Changing a nanobody against bacterial XisI

The target is XisI, a bacterial protein, and the sequence used here may be just one domain of it. The binder is a nanobody, a single antibody domain of 115 residues.

Target sequence: MPNVVICNTSPLQYLYQLGYLELLLHFYQQVRIAPAVIRELLAHHAQRYPVCDGMEIQELYDTEHDHYQVLLLGWEDLHRVYQCLLHIDVKDGKIRIQEDRTESGVANELVALGVPKYDIVLAFHAPYKRPYTGFAAESS

Starting nanobody: QVQLVESGGALVQPGGSLRLSCAASGFTISDFPLRWYRQAPGKEREWVAGMIKDGSLTSYEDSVKGRFTISRDDARNTVYLQMNSLKPEDTAVYYCNVIDGKEYWGQGTQVTVSS

Structure prediction before any mutation:
Amino acid sequence: MPNVVICNTSPLQYLYQLGYLELLLHFYQQVRIAPAVIRELLAHHAQRYPVCDGMEIQELYDTEHDHYQVLLLGWEDLHRVYQCLLHIDVKDGKIRIQEDRTESGVANELVALGVPKYDIVLAFHAPYKRPYTGFAAESS
Amino acid sequence: QVQLVESGGALVQPGGSLRLSCAASGFTISDFPLRWYRQAPGKEREWVAGMIKDGSLTSYEDSVKGRFTISRDDARNTVYLQMNSLKPEDTAVYYCNVIDGKEYWGQGTQVTVSS
């Protein structure tokens, strides 16, 4: 489990005295835990994706900017294969699923692993469809 | 008809153990991600543990990690929560949940940890 990283020390001591520290730690744990869960879930799918000769899976995890991808690339006979299988961003407190080519659907797996449903945006849907998905809708 | 029935809740002393069961009917539990939630008096329902559909990846809320274990018996169509080293703060109604587009919830089972 990733360690809890608390913001600047002086304001946190003040919030603790006012009884708000528990709320701040809860919010921080949700934000900090989600990137670790995302990476673990993507690695799980990357390791289990069946690949033929001439193909490979690449895991691209930018932990600095919270961009997480799994790519399939290679050649199928004379055809270039370059395909994003999974792409998840963490931005503005939301988990944006930009691409999901899994049969199981990673959104529900993230929820099962502790990610709140209201923190997930199915970004592979057009914005006008998102309110009807049961996940978070983003203001356009 | 989809139905989830939790059982196994009891009054136990601190440090004790319980195993909760959640029997499913009307669907196959191995087809869906699974979760346990709990709701203590006066608090919001909180996630406790979860398992992805193939059972190979699990996750736990920090305060129960190392003490609670989610598991599944596909032959009995039942999900379990093994709870060890129970503390008074674990007192809550425990719910199992299945995610399939819509969320399905059981009625809950009461766990009380008190001397």

Numbering runs sequentially along each chain and follows no antibody scheme. All structures and binding outcomes here are computer predictions, not measurements.

The site is mostly helical, with target E40, L41 and H44 in one stretch and N108, E109, V111, A112 and L113 in another, followed by G114 in a loop. The nanobody meets it with its three binding loops, CDR1 to CDR3, and with framework W47, which hydrogen bonds to the backbone of target A112 and rests against L113 and G114. Each variant is made from the running best, initially the starting design, and compared with it. Changed residues always belong to the nanobody, and the residues they touch to the target.

The first variant is D54I+E103Q. In CDR2, D54 hydrogen bonds to target H44, while E103 in CDR3 grazes K117. The variant is predicted to bind far worse and is dropped. It has no reliable modelled pose, so its new contacts are unknown. Isoleucine cannot keep the hydrogen bond, and both changes remove a negative charge, so either could contribute.

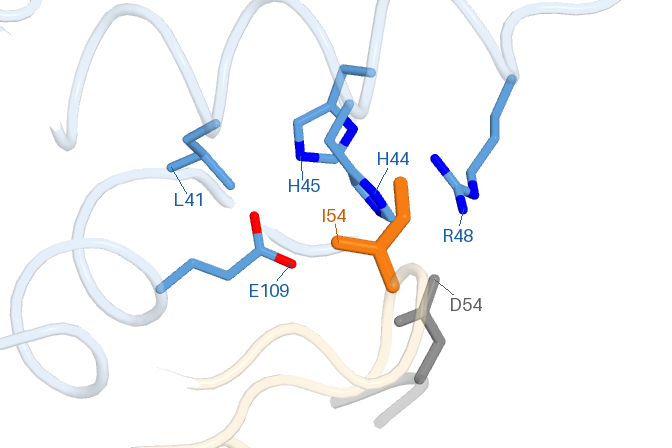
D54I overlaid on the earlier pose near target H44 and R48, with the old side chain gray, the new one orange and target residues blue. Only one of the repeated predictions is pictured each time, with dashes for its possible hydrogen bonds; the text goes by what most predictions agree on, which may be fewer bonds.

Next comes P33Y+L57N+G101D. P33 in CDR1 rests on target N108, L57 in CDR2 lies against E40, L41 and L113, and G101 in CDR3 skims N108 and K117. This combination ranks far worse, with no dependable placement. Polar asparagine may be a poor neighbour for the target's leucines, though the three changes cannot be separated.

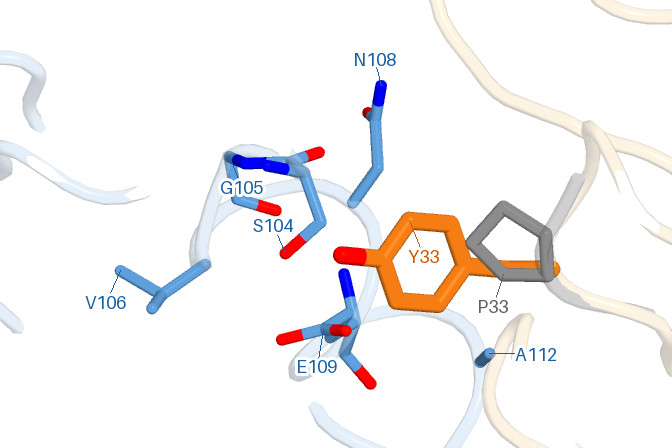
P33Y superimposed on the earlier pose, with target S104, N108, E109 and A112.

G50L+I52T alters two CDR2 positions. G50 lightly touches target A112 and L113, and I52 sits against H44, E109 and L113. The pair is predicted to be very damaging, and the binding geometry becomes uncertain. Leucine may need room that glycine never did, while threonine offers less nonpolar surface than isoleucine.

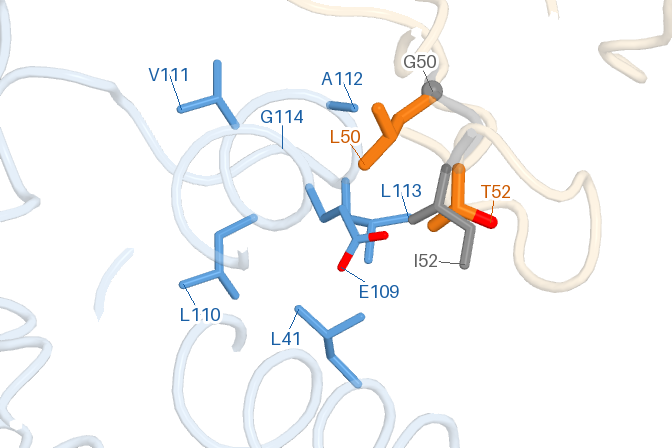
I52T and G50L placed on the earlier pose beside target E109, A112 and L113.

In R35K+I99F, both old residues, R35 in CDR1 and I99 in CDR3, contact target V111 and A112, and I99 also meets N108. The variant is predicted to bind better and becomes the running best. K35 keeps the arginine's partners, and F99 lies against N108 and K117. Elsewhere, nanobody W47 packs against A112, and salt bridges form from D54 to target R48 and from E103 to target K117. The gain may come from the broad aromatic ring or from a small resettling that pairs these charges.

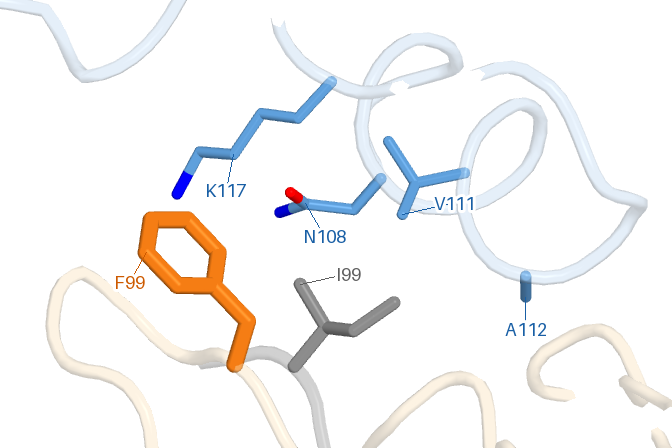
I99F with target N108, V111, A112 and K117.

L34N+K35R follows in CDR1, where L34 hardly reaches target A112 and K35 contacts V111 and A112. The result is a far poorer predicted binder, with no trustworthy pose, and it is set aside. The contacts do not explain this, since L34 contributes little directly and arginine has already occupied position 35.

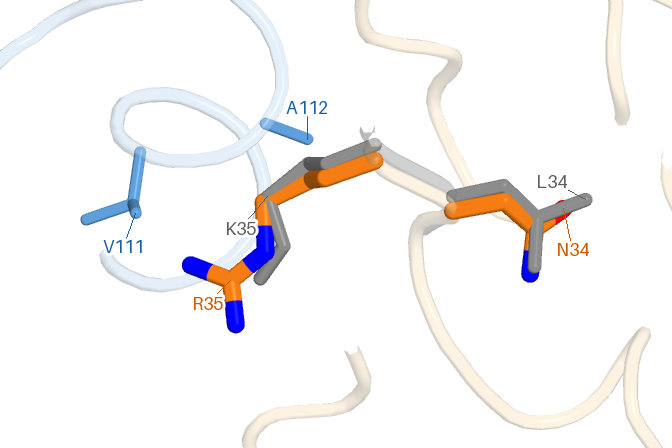
K35R and L34N near target V111 and A112.

I29A+P33Y+K35R also stays within CDR1. I29 has no lasting target contact, P33 now touches N108 and E109, and K35 meets V111 and A112. This variant ranks better and takes over as the running best. Y33 hydrogen bonds to the backbone of target S104 and covers N108, E109 and A112, R35 contacts A112, and A29 stays clear. Nanobody F99 gains V111 and A112, although W47 loses its hold on A112 and D54 its hydrogen bond to H44. Tyrosine's longer reach plausibly helps. P33Y and K35R each appeared in a losing variant, which shows how much accompanying changes matter.

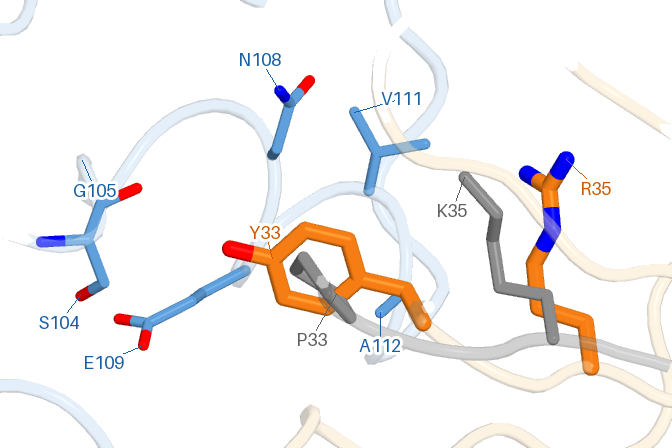
P33Y and K35R with target S104, N108, E109, V111 and A112.

Y33F+I52F+L57G removes the hydroxyl that bonds to target S104, enlarges the residue against H44, E109 and L113, and deletes the side chain lying on E40, L41, H44 and L113. It is predicted to bind far more weakly, and no convincing pose emerges. A lost hydrogen bond, crowding at 52 and a gap at 57 are all possible causes.

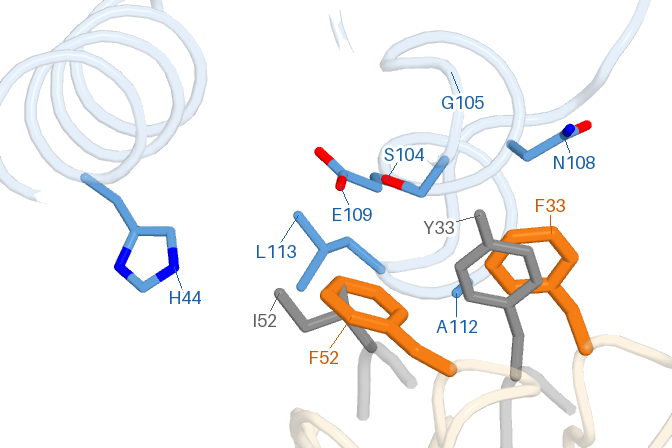
Y33F and I52F among target H44, S104, E109 and L113.

In R35M+L57I+F99V, R35 starts on target A112, L57 on E40, L41, H44 and L113, and F99 on N108, V111 and A112. The variant ranks far worse. M35 touches V111 and A112, I57 keeps the leucine's partners, and W47 regains its backbone hydrogen bond to A112, but V99 only brushes N108. Lost packing at 99 is the most visible suspect, although the charge at 35 also disappears.

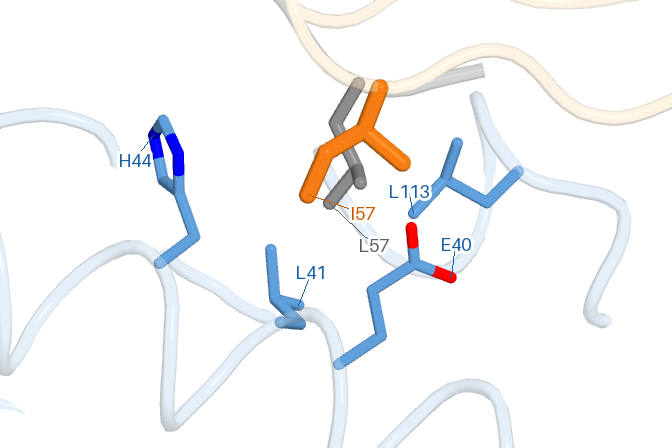
L57I against target E40, L41, H44 and L113.

Y33W+I52L+F99Y keeps each residue in its chemical family. Y33 bonds to target S104 and covers N108, E109 and A112, I52 meets H44, E109 and L113, and F99 covers N108, V111 and A112. The set is predicted to be highly damaging and leaves the pose unresolved. Similar chemistry may not be enough where shape matters: tryptophan is bulkier, leucine branches differently and tyrosine adds a hydroxyl.

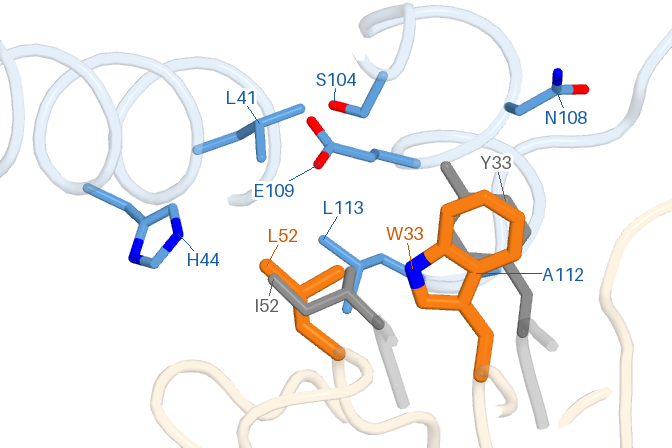
Y33W and I52L near target H44, S104, N108, E109 and L113.

M51L+D54N+D100L changes residues with only glancing contacts: M51 with target A112, D54 with H44 and R48, and D100 with N108. It is predicted to bind much worse and cannot be placed reliably. Such light contacts explain little, though losing negative charge near R48 or disturbing the loops could matter.

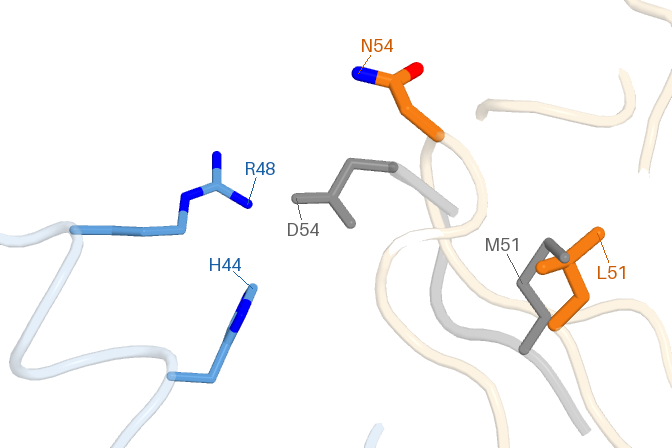
D54N and M51L overlaid on the earlier pose, with target H44 and R48.

With I52Q+T58I, the residue against target H44, E109 and L113 becomes polar, and T58, which just reaches L113, becomes nonpolar. This ranks far below the running best and yields no credible pose. Every replacement of I52 so far has been in a losing variant, suggesting a close fit for isoleucine, but none was made alone.

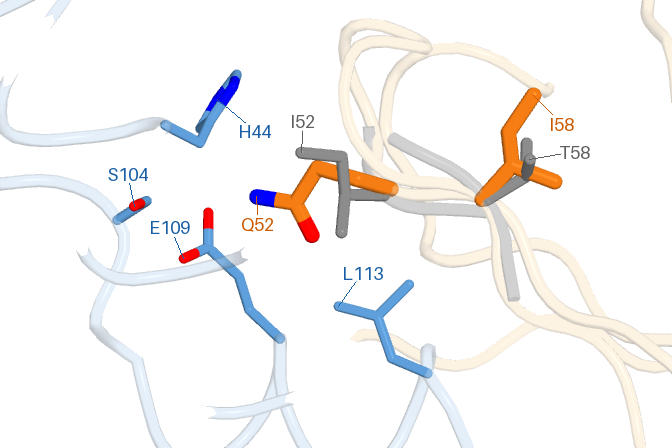
I52Q and T58I superimposed on the earlier pose near target H44, E109 and L113.

F32Y+L34N+S59Y spans CDR1 and CDR2. F32 has no stable target contact, L34 grazes A112, and S59 touches L113 and hydrogen bonds to its backbone. The combination is predicted to be advantageous and is carried forward as the running best. Y59 gives up that hydrogen bond but spreads across V37, E40 and L113, while nanobody W47 recovers its bond to the A112 backbone. Neither Y32 nor N34 holds contact with the target, so the ring's wider coverage is the likeliest explanation, though indirect effects on CDR1 remain possible.

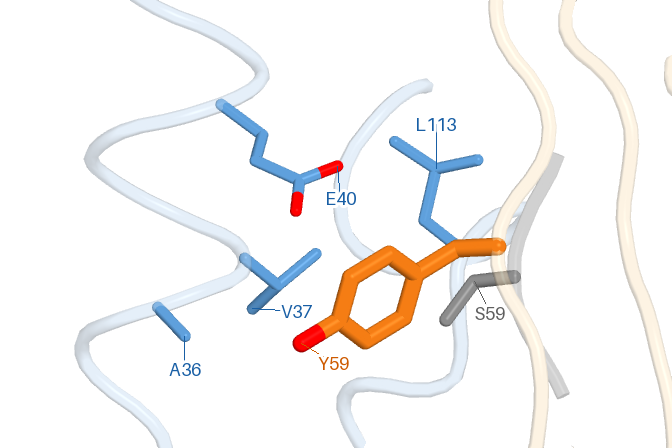
S59Y with target A36, V37, E40 and L113.

Y59F+F99W alters the ring on target V37, E40 and L113 and the ring on N108, V111 and A112. It is a much poorer predicted binder, without a dependable pose. Tryptophan may be too large at 99, or the hydroxyl at 59 may suit the neighbourhood of E40, although Y59 shows no hydrogen bond there.

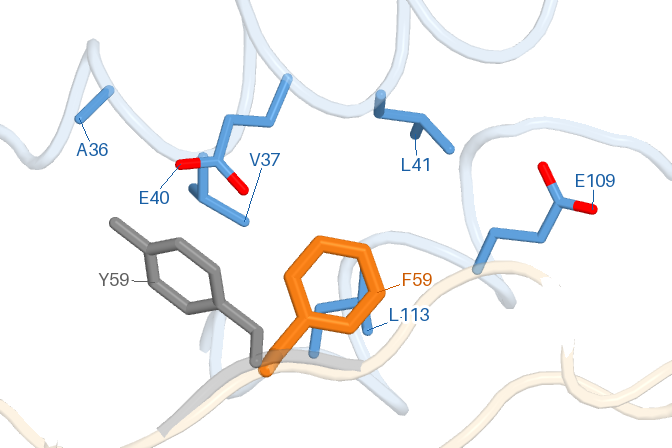
Y59F placed on the earlier pose beside target V37, E40 and L113.

Y33F+Y59E+F99L changes an aromatic residue in each loop. Y33 now rests on target N108, E109 and A112 without a steady bond to S104, Y59 on V37, E40 and L113, and F99 on N108, V111 and A112. Predicted binding is far weaker and the pose uncertain. Glutamate at 59 could repel target E40, and leucine at 99 offers less surface than a ring.

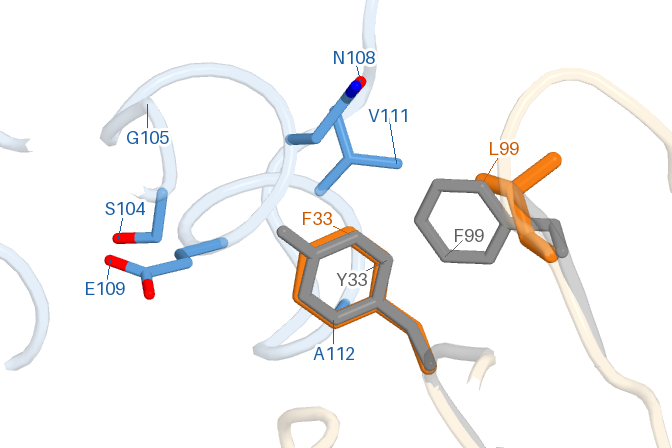
Y33F and F99L overlaid on the earlier pose, with target N108, E109, V111 and A112.

In S56Y+Y59A+F99R, the CDR2 residue S56 starts out hydrogen bonded to target H44, while Y59 covers V37, E40 and L113 and F99 covers N108, V111 and A112. The variant ranks far worse, and its placement is unreliable. Tyrosine may be too long to keep the serine's bond, alanine too short to reach V37, and charged arginine ill suited to V111 and A112.

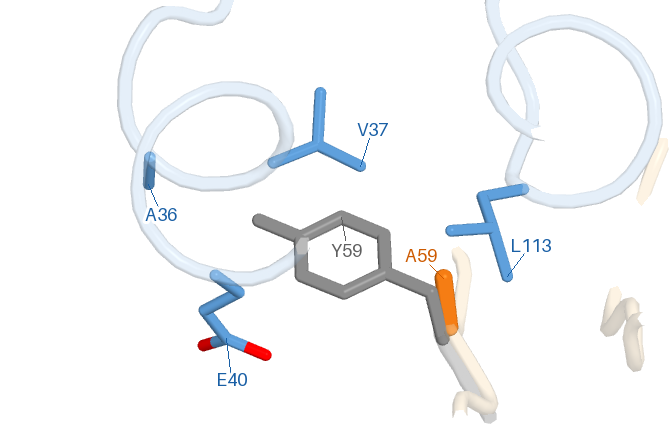
Y59A superimposed on the earlier pose near target V37, E40 and L113.

L57M+F99Y replaces the leucine against target L41, H44 and L113 and adds a hydroxyl to the ring on N108, V111 and A112. The pair is predicted to be very damaging, with no settled pose. Flexible methionine may fit less snugly, or the hydroxyl may be buried without a partner. Both variants containing F99Y lose heavily, but neither isolates it.

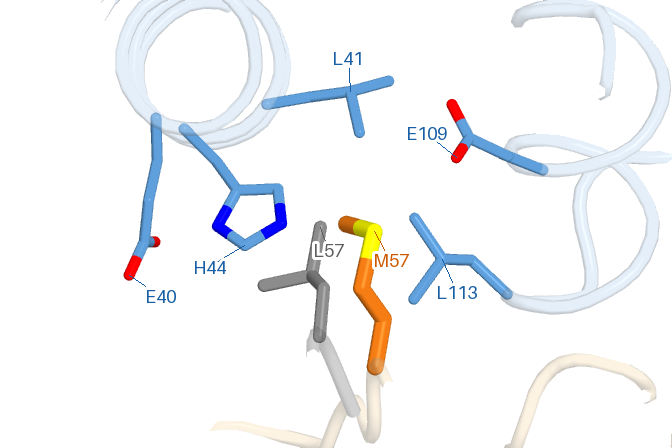
L57M among target E40, L41, H44 and L113.

Y33F+G50S+S56V changes Y33, which lies on target N108, E109 and A112, G50, which skims A112 and L113, and S56, which bonds to H44. It is predicted to bind far worse and gives no trustworthy geometry. Valine cannot make the serine's hydrogen bond, and even a small side chain may crowd position 50. Y33F again appears in a loss, hinting that the hydroxyl matters.

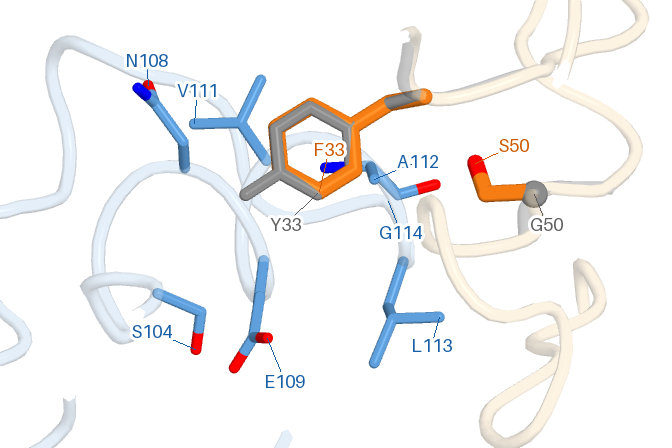
Y33F and G50S placed on the earlier pose, with target N108, E109, A112 and L113.

Y33R+L57P+Y59N replaces Y33 on target N108, E109 and A112, L57 on L41, H44 and L113, and Y59 on V37, E40 and L113. It ranks far worse and lacks a reliable pose. Arginine could in principle pair with E109, but the variant gives up two rings, and proline may distort CDR2.

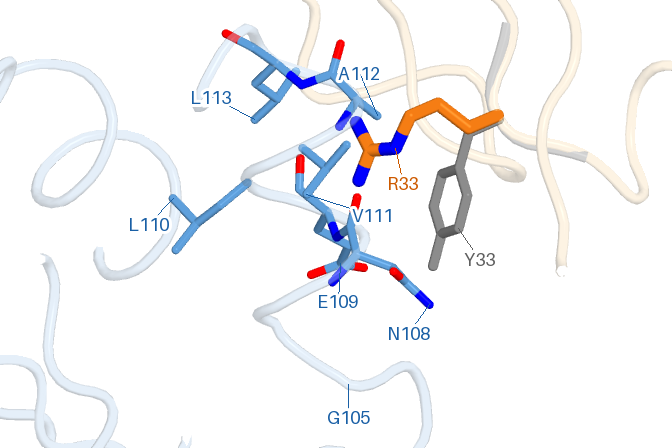
Y33R overlaid on the earlier pose near target N108, E109 and A112.

The best design overall is the one reached with F32Y+L34N+S59Y. It differs from the start by I29A+F32Y+P33Y+L34N+S59Y+I99F, position 35 having returned to arginine. It ranks far better than the starting nanobody, and its predicted interface is moderately confident.

Final nanobody: QVQLVESGGALVQPGGSLRLSCAASGFTASDYYNRWYRQAPGKEREWVAGMIKDGSLTYYEDSVKGRFTISRDDARNTVYLQMNSLKPEDTAVYYCNVFDGKEYWGQGTQVTVSS

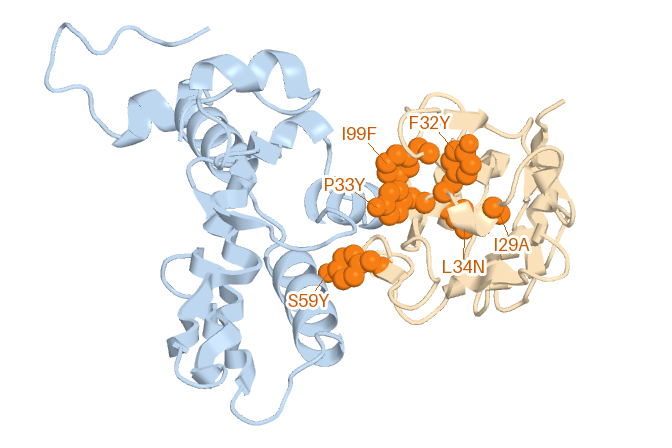
The whole final complex, with the target pale blue, the nanobody pale orange and the side chains that differ from the start as orange spheres.

For this target, the predictions favor broad aromatic coverage of the helical surface: nanobody Y33 on target N108, E109 and A112, Y59 on V37, E40 and L113, and F99 on N108, V111 and A112. They favor keeping branched nonpolar residues against target H44 and L113, specifically I52 and L57, the latter also meeting L41. Nanobody R35 rests on target A112, while W47 bonds to the A112 backbone and lies against L113 and G114. At the polar edge, the favored arrangement is a small hydrogen-bonding residue, S56, for target H44 and an acidic one, D54, in a salt bridge with target R48.

The predictions argue against shrinking the rings or replacing them with charged residues, making 52 or 57 polar, adding a side chain at G50, and removing the polar groups at 54 and 56. Even swaps between similar rings appear only in losing variants. Because every variant combines changes, these preferences are inferred from combinations, and none is established for a single position.